Mutations at the interface of an antibody Fv with a staphylococcal PqqD family protein

A glutamine on a strand of the target, a PqqD family protein from Staphylococcus, lay where the heavy chain (HC) and light chain (LC) of an antibody Fv converged, and it formed hydrogen bonds with both. All structures and binding effects described here were model predictions, and experiments might show otherwise.

Target sequence: MTLKKNLFVKYRTLNESGFLIKNNQAYQIDEVGILIWENIDGINNEEDIINIVSAKFNKEKKDIESDVKEFIKELYKNKLIE

Starting Fv: VH: QVQLVQSGAEVKKPGSSVKVSCKASGGTIRNSLISWVRQAPGQGLEWMGWILPILDLENYAQKFQGRVIITADESSNTAYMELNSLKSEDTAVYYCAKIYFGSPGDDENVNANYFDIWGQGTMVTVSS VL: DIVLTQTPLSLPVSLGDQASISCRSSQSLVSPSGNTNLHWYLQKPGQSPKLLIYKVSNRFSGVPDRFSGSGSGTDFTLKISRVEAEDLGVYFCSQYRFGHPYTFGAGTKLELK

Predicted complex (target, then binder):
């Protein structure tokens, strides 16, 4: 299942920190969250995102996959992705 | 170094509202994440929400959504927290606190997200 | 919400003792970048909280080296190598993780025997 951003979510940065904005709520995201958000494009699925994070931070998939899955779960829960 | 000075103690009746101020000195609130945290007597700390004025952004804890309004007045360098429909369980000390989330040139502590500067606290008592 | 459970809730000590305070998170706080938003604060009687340790083990400016933090995943510890009178008060851990509110432990009161 490919991942797709909610069209009404804005993305802003300040001091290299990221913020996802939906309605009047803003959510702070870190470097990992920024990378994940940038790679949610309607083409990548969850496994594709895990591979991207693993490569970027030189971490084994087994060491990071649960954190990536939890982040994506929270994106769904807060309706930041469709 | 930024300092945060809050308005004085308040006594309120149930059903009313309170608006607490938090004035910054030694720095600007414009590019600061100003947060509100409360502490009921003998209890722990409870995060309520924050504002980031430069981007016109805010975030509220779900528990307070619809009852709390956090605002900032950049010209007076002051943040405000208004809590509506007060109940006795809202009796607490209310703190404003700055969240550090990074600064230009501090790559080590980007996204550290700690409360580095706290106001002195404002006691709000809700009683008949 | 992510629950932070501190133990003990009360820690009676004599001055000069070593003290150890635990903070356990209901879920992992580790991120793939290695960033762990687990912090420690001291609230002295009648005062607002003050930051001691950020990101598990980093002492904030002006904090004496008798304070140290350690841990990973869900289990974190604050240690004081030799307790001084100025260290008495309530210690809180705090966390932030995307999708969850900021939360604090219930506190550990460091007090004289």
């Amino acid at each position: 299942m490919t991942l797709k951003k909610n069209l009404f979510v804005k993305y802003r940065t300040l001091n290299e920190s990221g913020f996802l904005i939906k309605n009047n709520q803003a959510y702070q995201i870190d470097e990992v969250g920024i990378l994940i958000w940038e790679n949610i494009d309607g083409i990548n699925n969850e496994e594709d995102i895990i591979n991207i994070v693993s490569a970027k931070f030189n971490k084994e998939k087994k060491d990071i996959e649960s954190d990536v899955k939890e982040f994506i779960k929270e994106l769904y829960k807060n309706k930041l992705i469709e | 170094q930024v300092q945060l000075v809050q308005s004085g103690a308040e006594v309120k009746k149930p059903g009313s509202s309170v608006k607490v101020s938090c004035k910054a000195s030694g720095g600007t609130i414009r590019n600061s994440l100003i947060s509100w945290v409360r502490q009921a007597p003998g209890q722990g700390l409870e995060w309520m929400g924050w504002i980031l004025p430069i981007l016109d952004l805010e975030n509220y804890a779900q528990k307070f959504q619809g009852r709390v309004i956090i605002t900032a007045d950049e010209s007076s360098n002051t943040a405000y927290m208004e809590l509506n429909s007060l109940k006795s369980e809202d009796t607490a000390v209310y703190y404003c606190a700055k969240i550090y989330f990074g600064s230009p040139g501090d790559d080590e502590n980007v996204n550290a997200n700690y409360f580095d500067i706290w106001g002195q606290g404002t006691m709000v008592t809700v009683s008949s | 919400d992510i629950v932070l459970t501190q133990t003990p809730l009360s820690l009676p000590v004599s001055l000069g003792d070593q003290a150890s305070i635990s903070c356990r998170s209901s879920q992992s706080l580790v991120s793939p970048s290695g960033n762990t938003n687990l912090h420690w604060y001291l609230q002295k009687p009648g005062q607002s909280p003050k930051l001691l340790i950020y990101k598990v083990s980093n002492r904030f400016s002006g904090v004496p080296d008798r304070f140290s933090g350690s841990g990973s995943g869900t289990d974190f510890t604050l240690k004081i190598s030799r307790v001084e009178a100025e260290d008495l008060g309530v210690y809180f851990c705090s966390q932030y993780r995307f999708g969850h509110p900021y939360t604090f432990g219930a506190g550990t009161k460091l007090e004289l025997k």

Numbering runs sequentially along each chain. Antibody residues carry the prefix HC or LC, and unprefixed residues belong to the target. The glutamine, Q28, met HC W50, HC N113, LC Y96 and LC Y102. On one side, HC loops covered the strands bearing L14, F19 and A26; on the other, LC loops lay against the helices bearing V32, D67, F71 and E74. Each mutant was made from, and compared with, the best design so far, termed the reference.

1. HC N59S, in CDR-H2, gave a higher predicted affinity. Serine kept the asparagine's hydrogen bonds to Q25 and the backbone of A26 but no longer packed against A26. The shorter side chain may have satisfied the same partners with less crowding. This mutant became the reference.

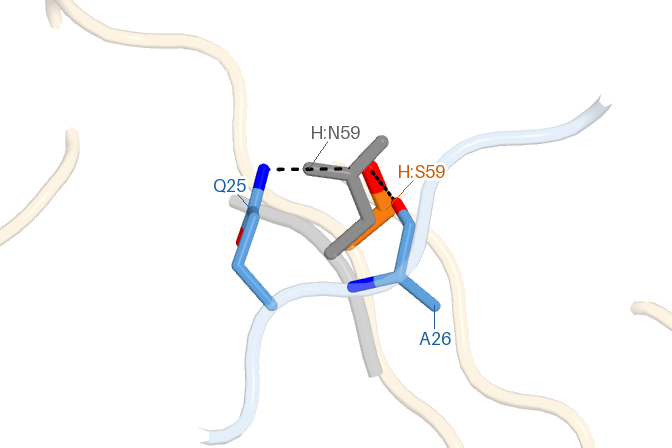
HC N59S beside target Q25 and A26, with the old side chain in gray, the new one in orange and target residues in blue. Here and below, any dashes link polar atoms that lie close in one sampled model; the description keeps to bonds found in a majority of the models.

2. HC N111G, in CDR-H3, left predicted affinity about the same and was not kept. Glycine gave up a hydrogen bond to S17 and most of the contact with D30, while LC F98 left Y27. These interactions apparently contributed little on balance.

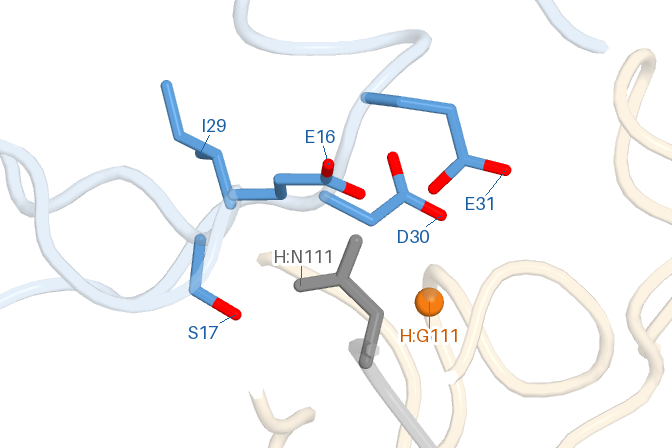
HC N111G with target S17, D30 and their neighbours.

3. With HC E58W/LC P32W, the modelled interface deteriorated. In CDR-H2, tryptophan retained the backbone bond to A26 and added bonding and packing with N24; in CDR-L1, it extended the proline's helical contacts to V68. However, HC S59 and HC Y60 lost their hydrogen bonds to Q25, and HC L55 left F19. Those losses may have outweighed the gains, although neither mutation was tested alone.

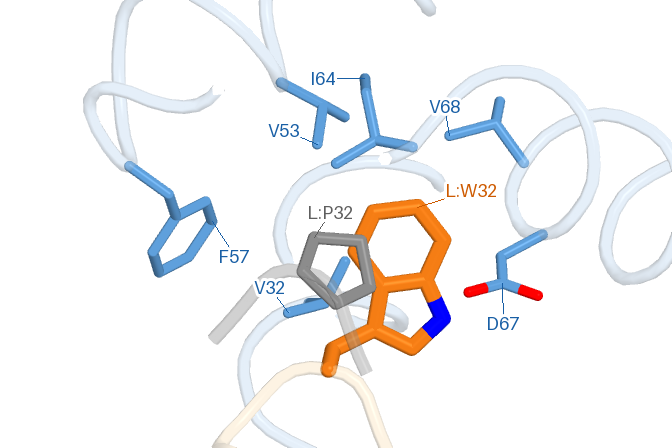
LC P32W among target V32, V53, I64, D67 and V68.

4. HC L57E/LC F98W had a much lower predicted affinity. The CDR-H2 glutamate formed a salt bridge with K10 and still met I21, but lost the leucine's packing on F19 and A26. The CDR-L3 tryptophan kept the phenylalanine's partners except L80, and CDR-H3 loosened from N15 and E16. Placing a charge on a nonpolar patch was a plausible cost, but the two effects could not be separated.

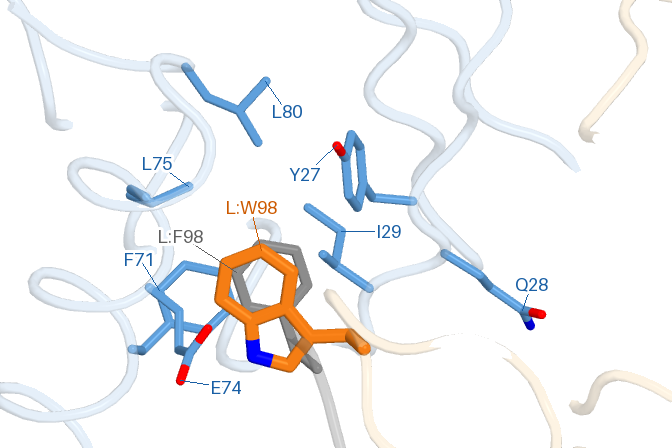
LC F98W with target Y27, I29, F71, E74, L75 and L80.

5. HC L55Y made no appreciable difference to predicted affinity, and the reference stood. This CDR-H2 residue exchanged packing on F19 and a backbone hydrogen bond to R12 for packing on R12 and a bond to the T13 backbone, seemingly an even trade.

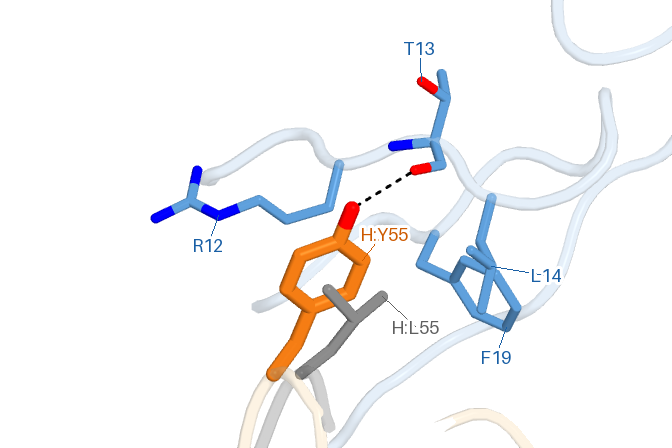
HC L55Y near target R12, T13, L14 and F19.

6. HC S103Q/LC V30N improved the modelled interface, and both mutations were carried forward. Before and after, the CDR-H3 residue only grazed N15 and the CDR-L1 residue only grazed D67. Nearby, HC P104 settled against N15, LC N35 bonded to E31, and HC D107 no longer lay close to the like-charged E16. The benefit was therefore probably indirect and could not be assigned to either mutation.

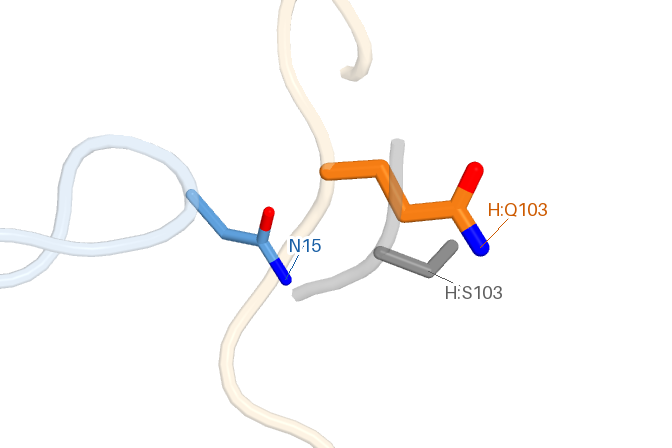
HC S103Q beside target N15.

7. For LC G99A, in CDR-L3, predicted affinity was higher. Glycine had scarcely reached E74 and N78, whereas alanine rested on E74. In addition, E70 gained a hydrogen bond from LC Q27 and a salt bridge from LC R97. The methyl group may have both filled a gap and steadied the loop. The mutant became the reference.

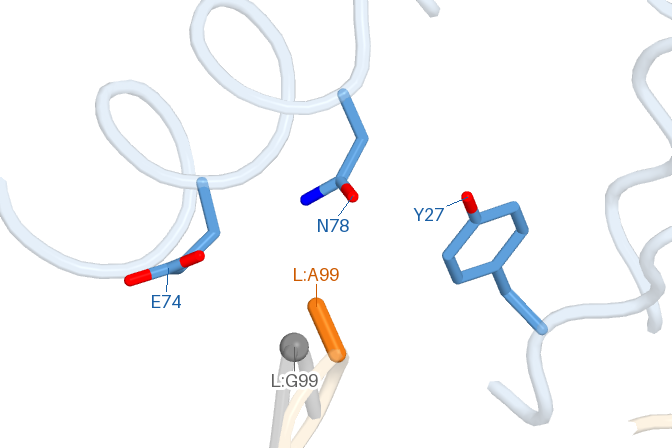
LC G99A with target Y27, E74 and N78.

8. HC L52I caused the modelled interface to deteriorate sharply. Leucine in CDR-H2 had spanned L14 and F19, but isoleucine reached only F19. Although neighbouring residues took up L14, HC W50 lost its hydrogen bond and packing with Q28, and HC Y60 its bond to Q25. Since the two side chains are isomers, shape seemed to matter more than hydrophobicity alone.

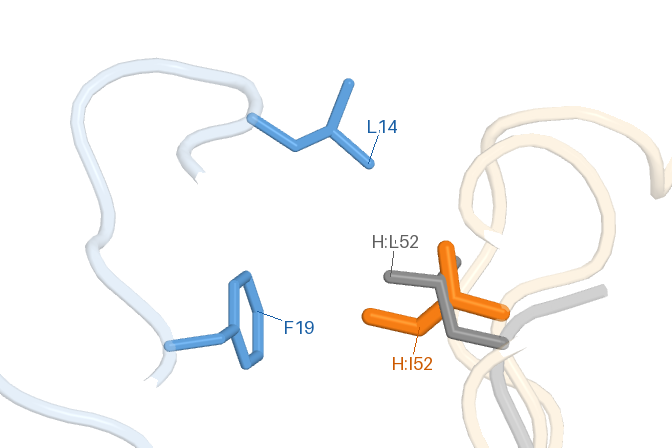
HC L52I against target L14 and F19.

9. With HC L57F, predicted affinity was far lower. Phenylalanine covered F19, I21 and A26 as leucine had, yet HC W50 parted from both F19 and Q28. The larger ring probably crowded the tryptophan on the surface they shared.

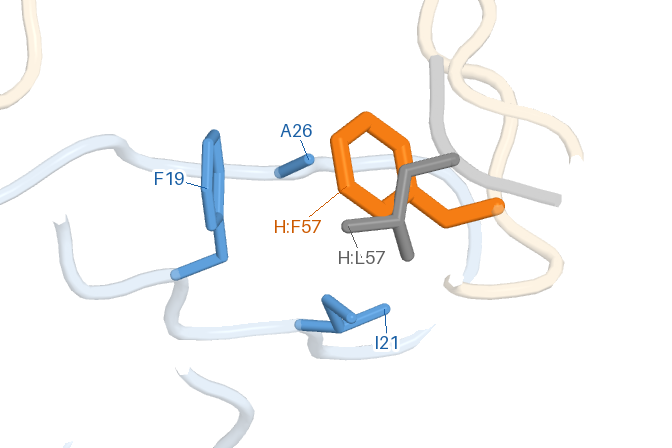
HC L57F against target F19, I21 and A26.

10. LC N30Y neither improved nor worsened the modelled interface appreciably, so asparagine was retained. Tyrosine replaced a marginal contact with D67 by packing on D63 and I64. Meanwhile LC P32 gained contact with F57 but lost its backbone bond to K59, which may have cancelled any benefit.

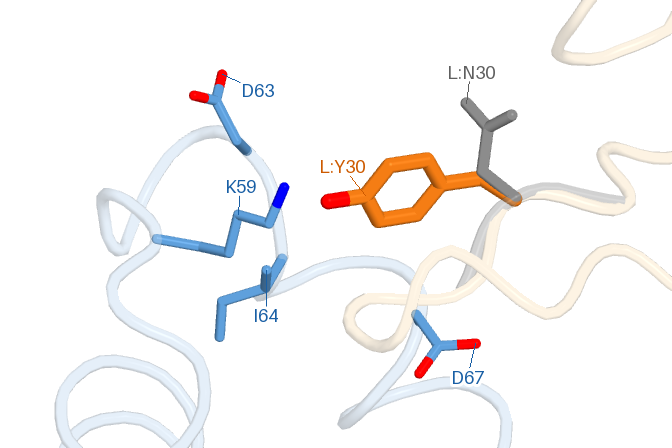
LC N30Y near target K59, D63, I64 and D67.

11. HC L33D/LC Q27Y lowered predicted affinity greatly. The CDR-L1 tyrosine preserved the glutamine's hydrogen bond to E70, and the CDR-H1 residue merely shifted from brushing Q28 to brushing L14. However, HC W50 disengaged from Q28 and HC L52 from L14. A carboxylate may have unsettled these nonpolar side chains, though a contribution from the tyrosine could not be excluded.

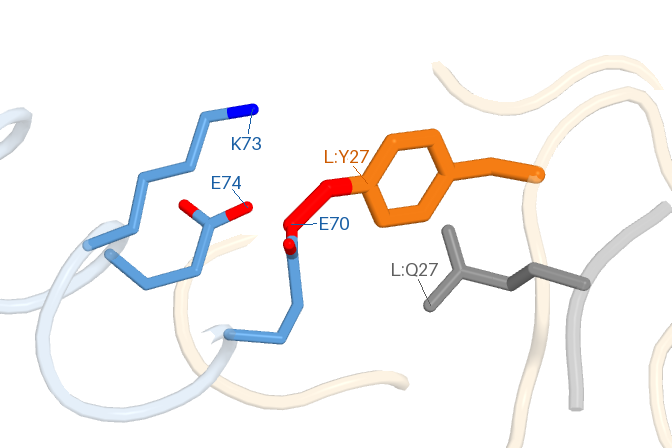
LC Q27Y with target E70, K73 and E74.

12. HC L33G led to a lower predicted affinity. Leucine had made only a glancing contact with Q28, and glycine made no lasting contact. HC W50 again lost Q28, while HC F101 moved from L14 onto Q28. This suggested that the leucine supported the aromatic residues of the binding surface.

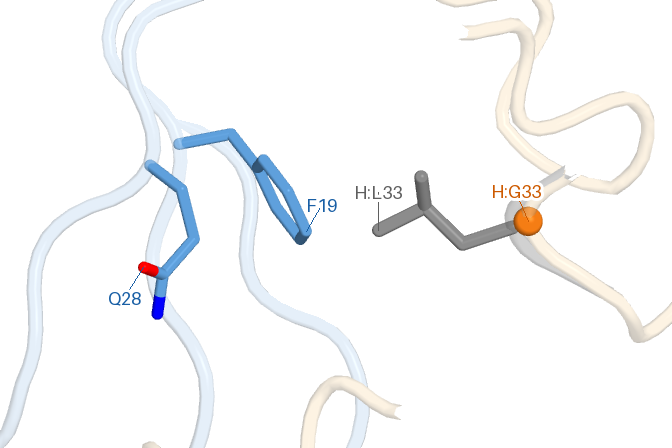
HC L33G near target F19 and Q28.

13. In the HC L52W mutant, the modelled interface deteriorated markedly. Tryptophan kept the leucine's contacts with L14 and F19, but HC W50 lost its hold on Q28 and HC F101 left L14. The added bulk was probably accommodated at the expense of these neighbours.

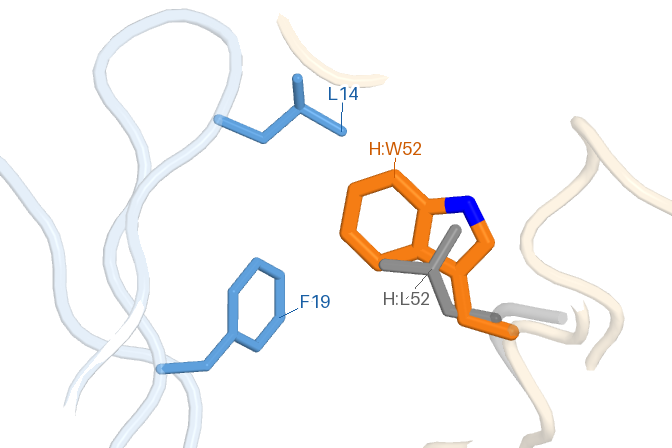
HC L52W against target L14 and F19.

14. LC S31Y, in CDR-L1, yielded a much lower predicted affinity. Serine had sat lightly against D30, V32 and D67, whereas tyrosine packed on D30 and V32 and hydrogen-bonded to D30. These gains came with the separation of LC S33 from E31 and HC W50 from Q28, as if the ring had shifted the seating of the Fv.

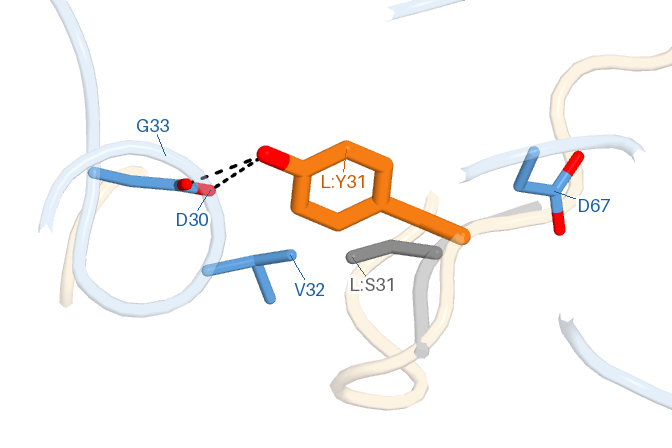
LC S31Y with target D30, V32, G33 and D67.

15. HC W50Q made the modelled interface deteriorate severely. The CDR-H2 tryptophan had packed on F19, A26 and Q28 and hydrogen-bonded to Q28; glutamine kept no stable contact. The bonds from HC E58 to A26 and from HC S59 to Q25 and A26 also disappeared. Glutamine can donate a hydrogen bond, so the broad indole surface was probably what it failed to replace.

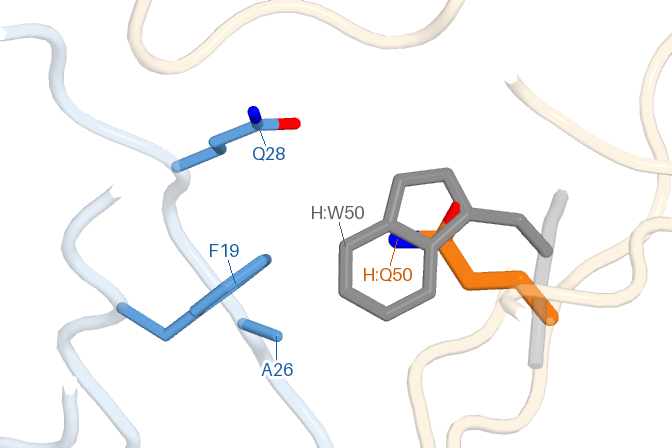
HC W50Q with target F19, A26 and Q28.

16. After HC Q103N, predicted affinity was essentially unchanged, and glutamine stayed. Shortening the side chain removed only a faint contact with N15, consistent with a small direct role for this position.

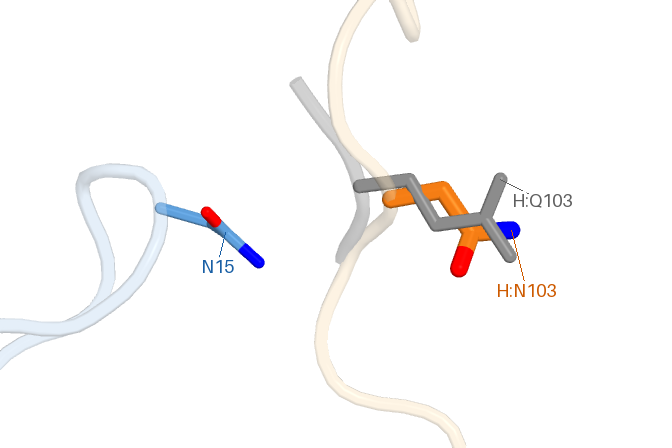
HC Q103N beside target N15.

17. HC L55N/LC S31Y had a far lower predicted affinity. Asparagine gave up the leucine's contact with F19, and tyrosine again engaged D30 and V32. HC W50 lost Q28, and HC N111 its bond to S17. Because LC S31Y alone had produced a large predicted loss, the effect of the asparagine remained uncertain.

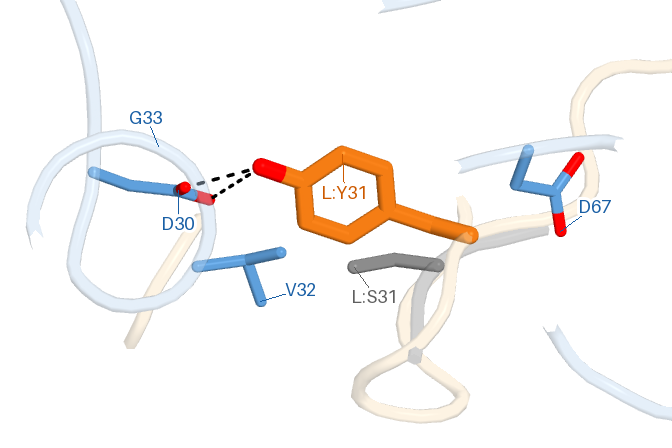
LC S31Y in the double mutant, with target D30, V32, G33 and D67.

18. With HC L55W/LC F98E, the modelled interface deteriorated. Tryptophan lay on R12, T13 and L14 instead of F19. Glutamate kept I29 and F71 but left E74 and L75, turning towards V32 and bonding to the backbone of D30 and G33. HC W50 lost Q28, and HC F101 its backbone bond to S17. Burying a charge may have been costly, but neither mutation was isolated.

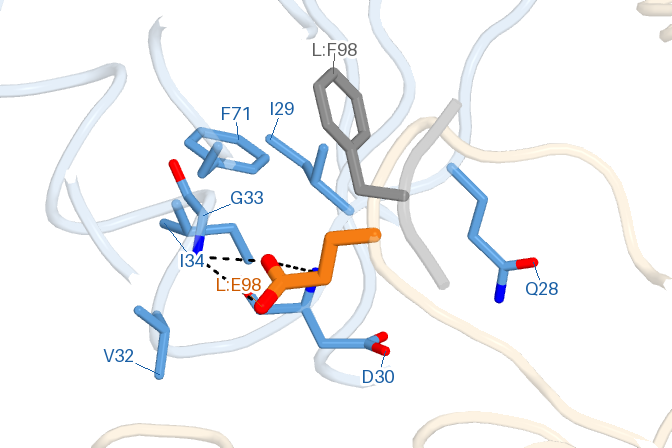
LC F98E among target I29, D30, V32, G33 and F71.

The best design overall was mutant 7, which combined HC N59S/S103Q with LC V30N/G99A. Its predicted affinity was far higher than that of the starting Fv, and its interface was modelled with confidence.

Final Fv: VH: QVQLVQSGAEVKKPGSSVKVSCKASGGTIRNSLISWVRQAPGQGLEWMGWILPILDLESYAQKFQGRVIITADESSNTAYMELNSLKSEDTAVYYCAKIYFGQPGDDENVNANYFDIWGQGTMVTVSS VL: DIVLTQTPLSLPVSLGDQASISCRSSQSLNSPSGNTNLHWYLQKPGQSPKLLIYKVSNRFSGVPDRFSGSGSGTDFTLKISRVEAEDLGVYFCSQYRFAHPYTFGAGTKLELK

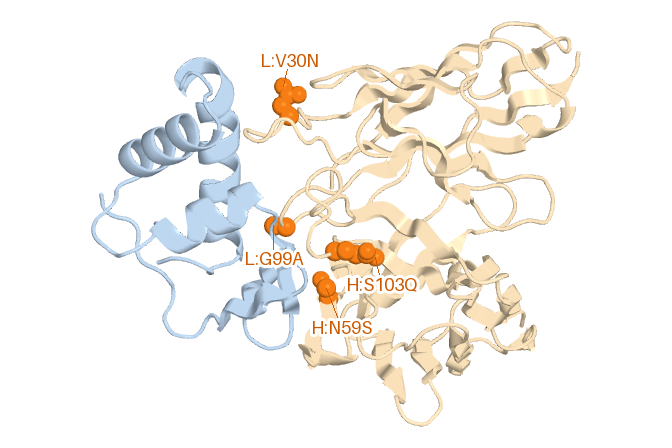
The final complex, with the target in pale blue, the Fv in pale orange and side chains that differ from the start as orange spheres.

On the target's strands, the predictions favored a closely fitted nonpolar cluster: HC W50 across F19, A26 and Q28, with HC L52 and HC L57 beside it, HC F101 over L14 and F19, and HC L33 apparently in support. Every mutant that lost the contact between HC W50 and Q28 had a lower predicted affinity. A small polar residue, HC S59, suited the adjoining Q25 and A26. On the helices, the favored design placed LC P32 against V32 and I64, LC F98 against F71 and L75, LC A99 against E74, and the positive LC R97 by D67 and E70.

The predictions tolerated some variation at HC positions 55, 103 and 111 and LC position 30. They argued against aromatic bulk at HC 52, HC 57 or LC 31, against altered branching at HC 52, and against stripping back HC L33 or HC W50. Acidic replacements for nonpolar residues also fared poorly, although only double mutants tested them. Overall, the models favored modest changes around the core that left the packing on F19 and Q28 intact.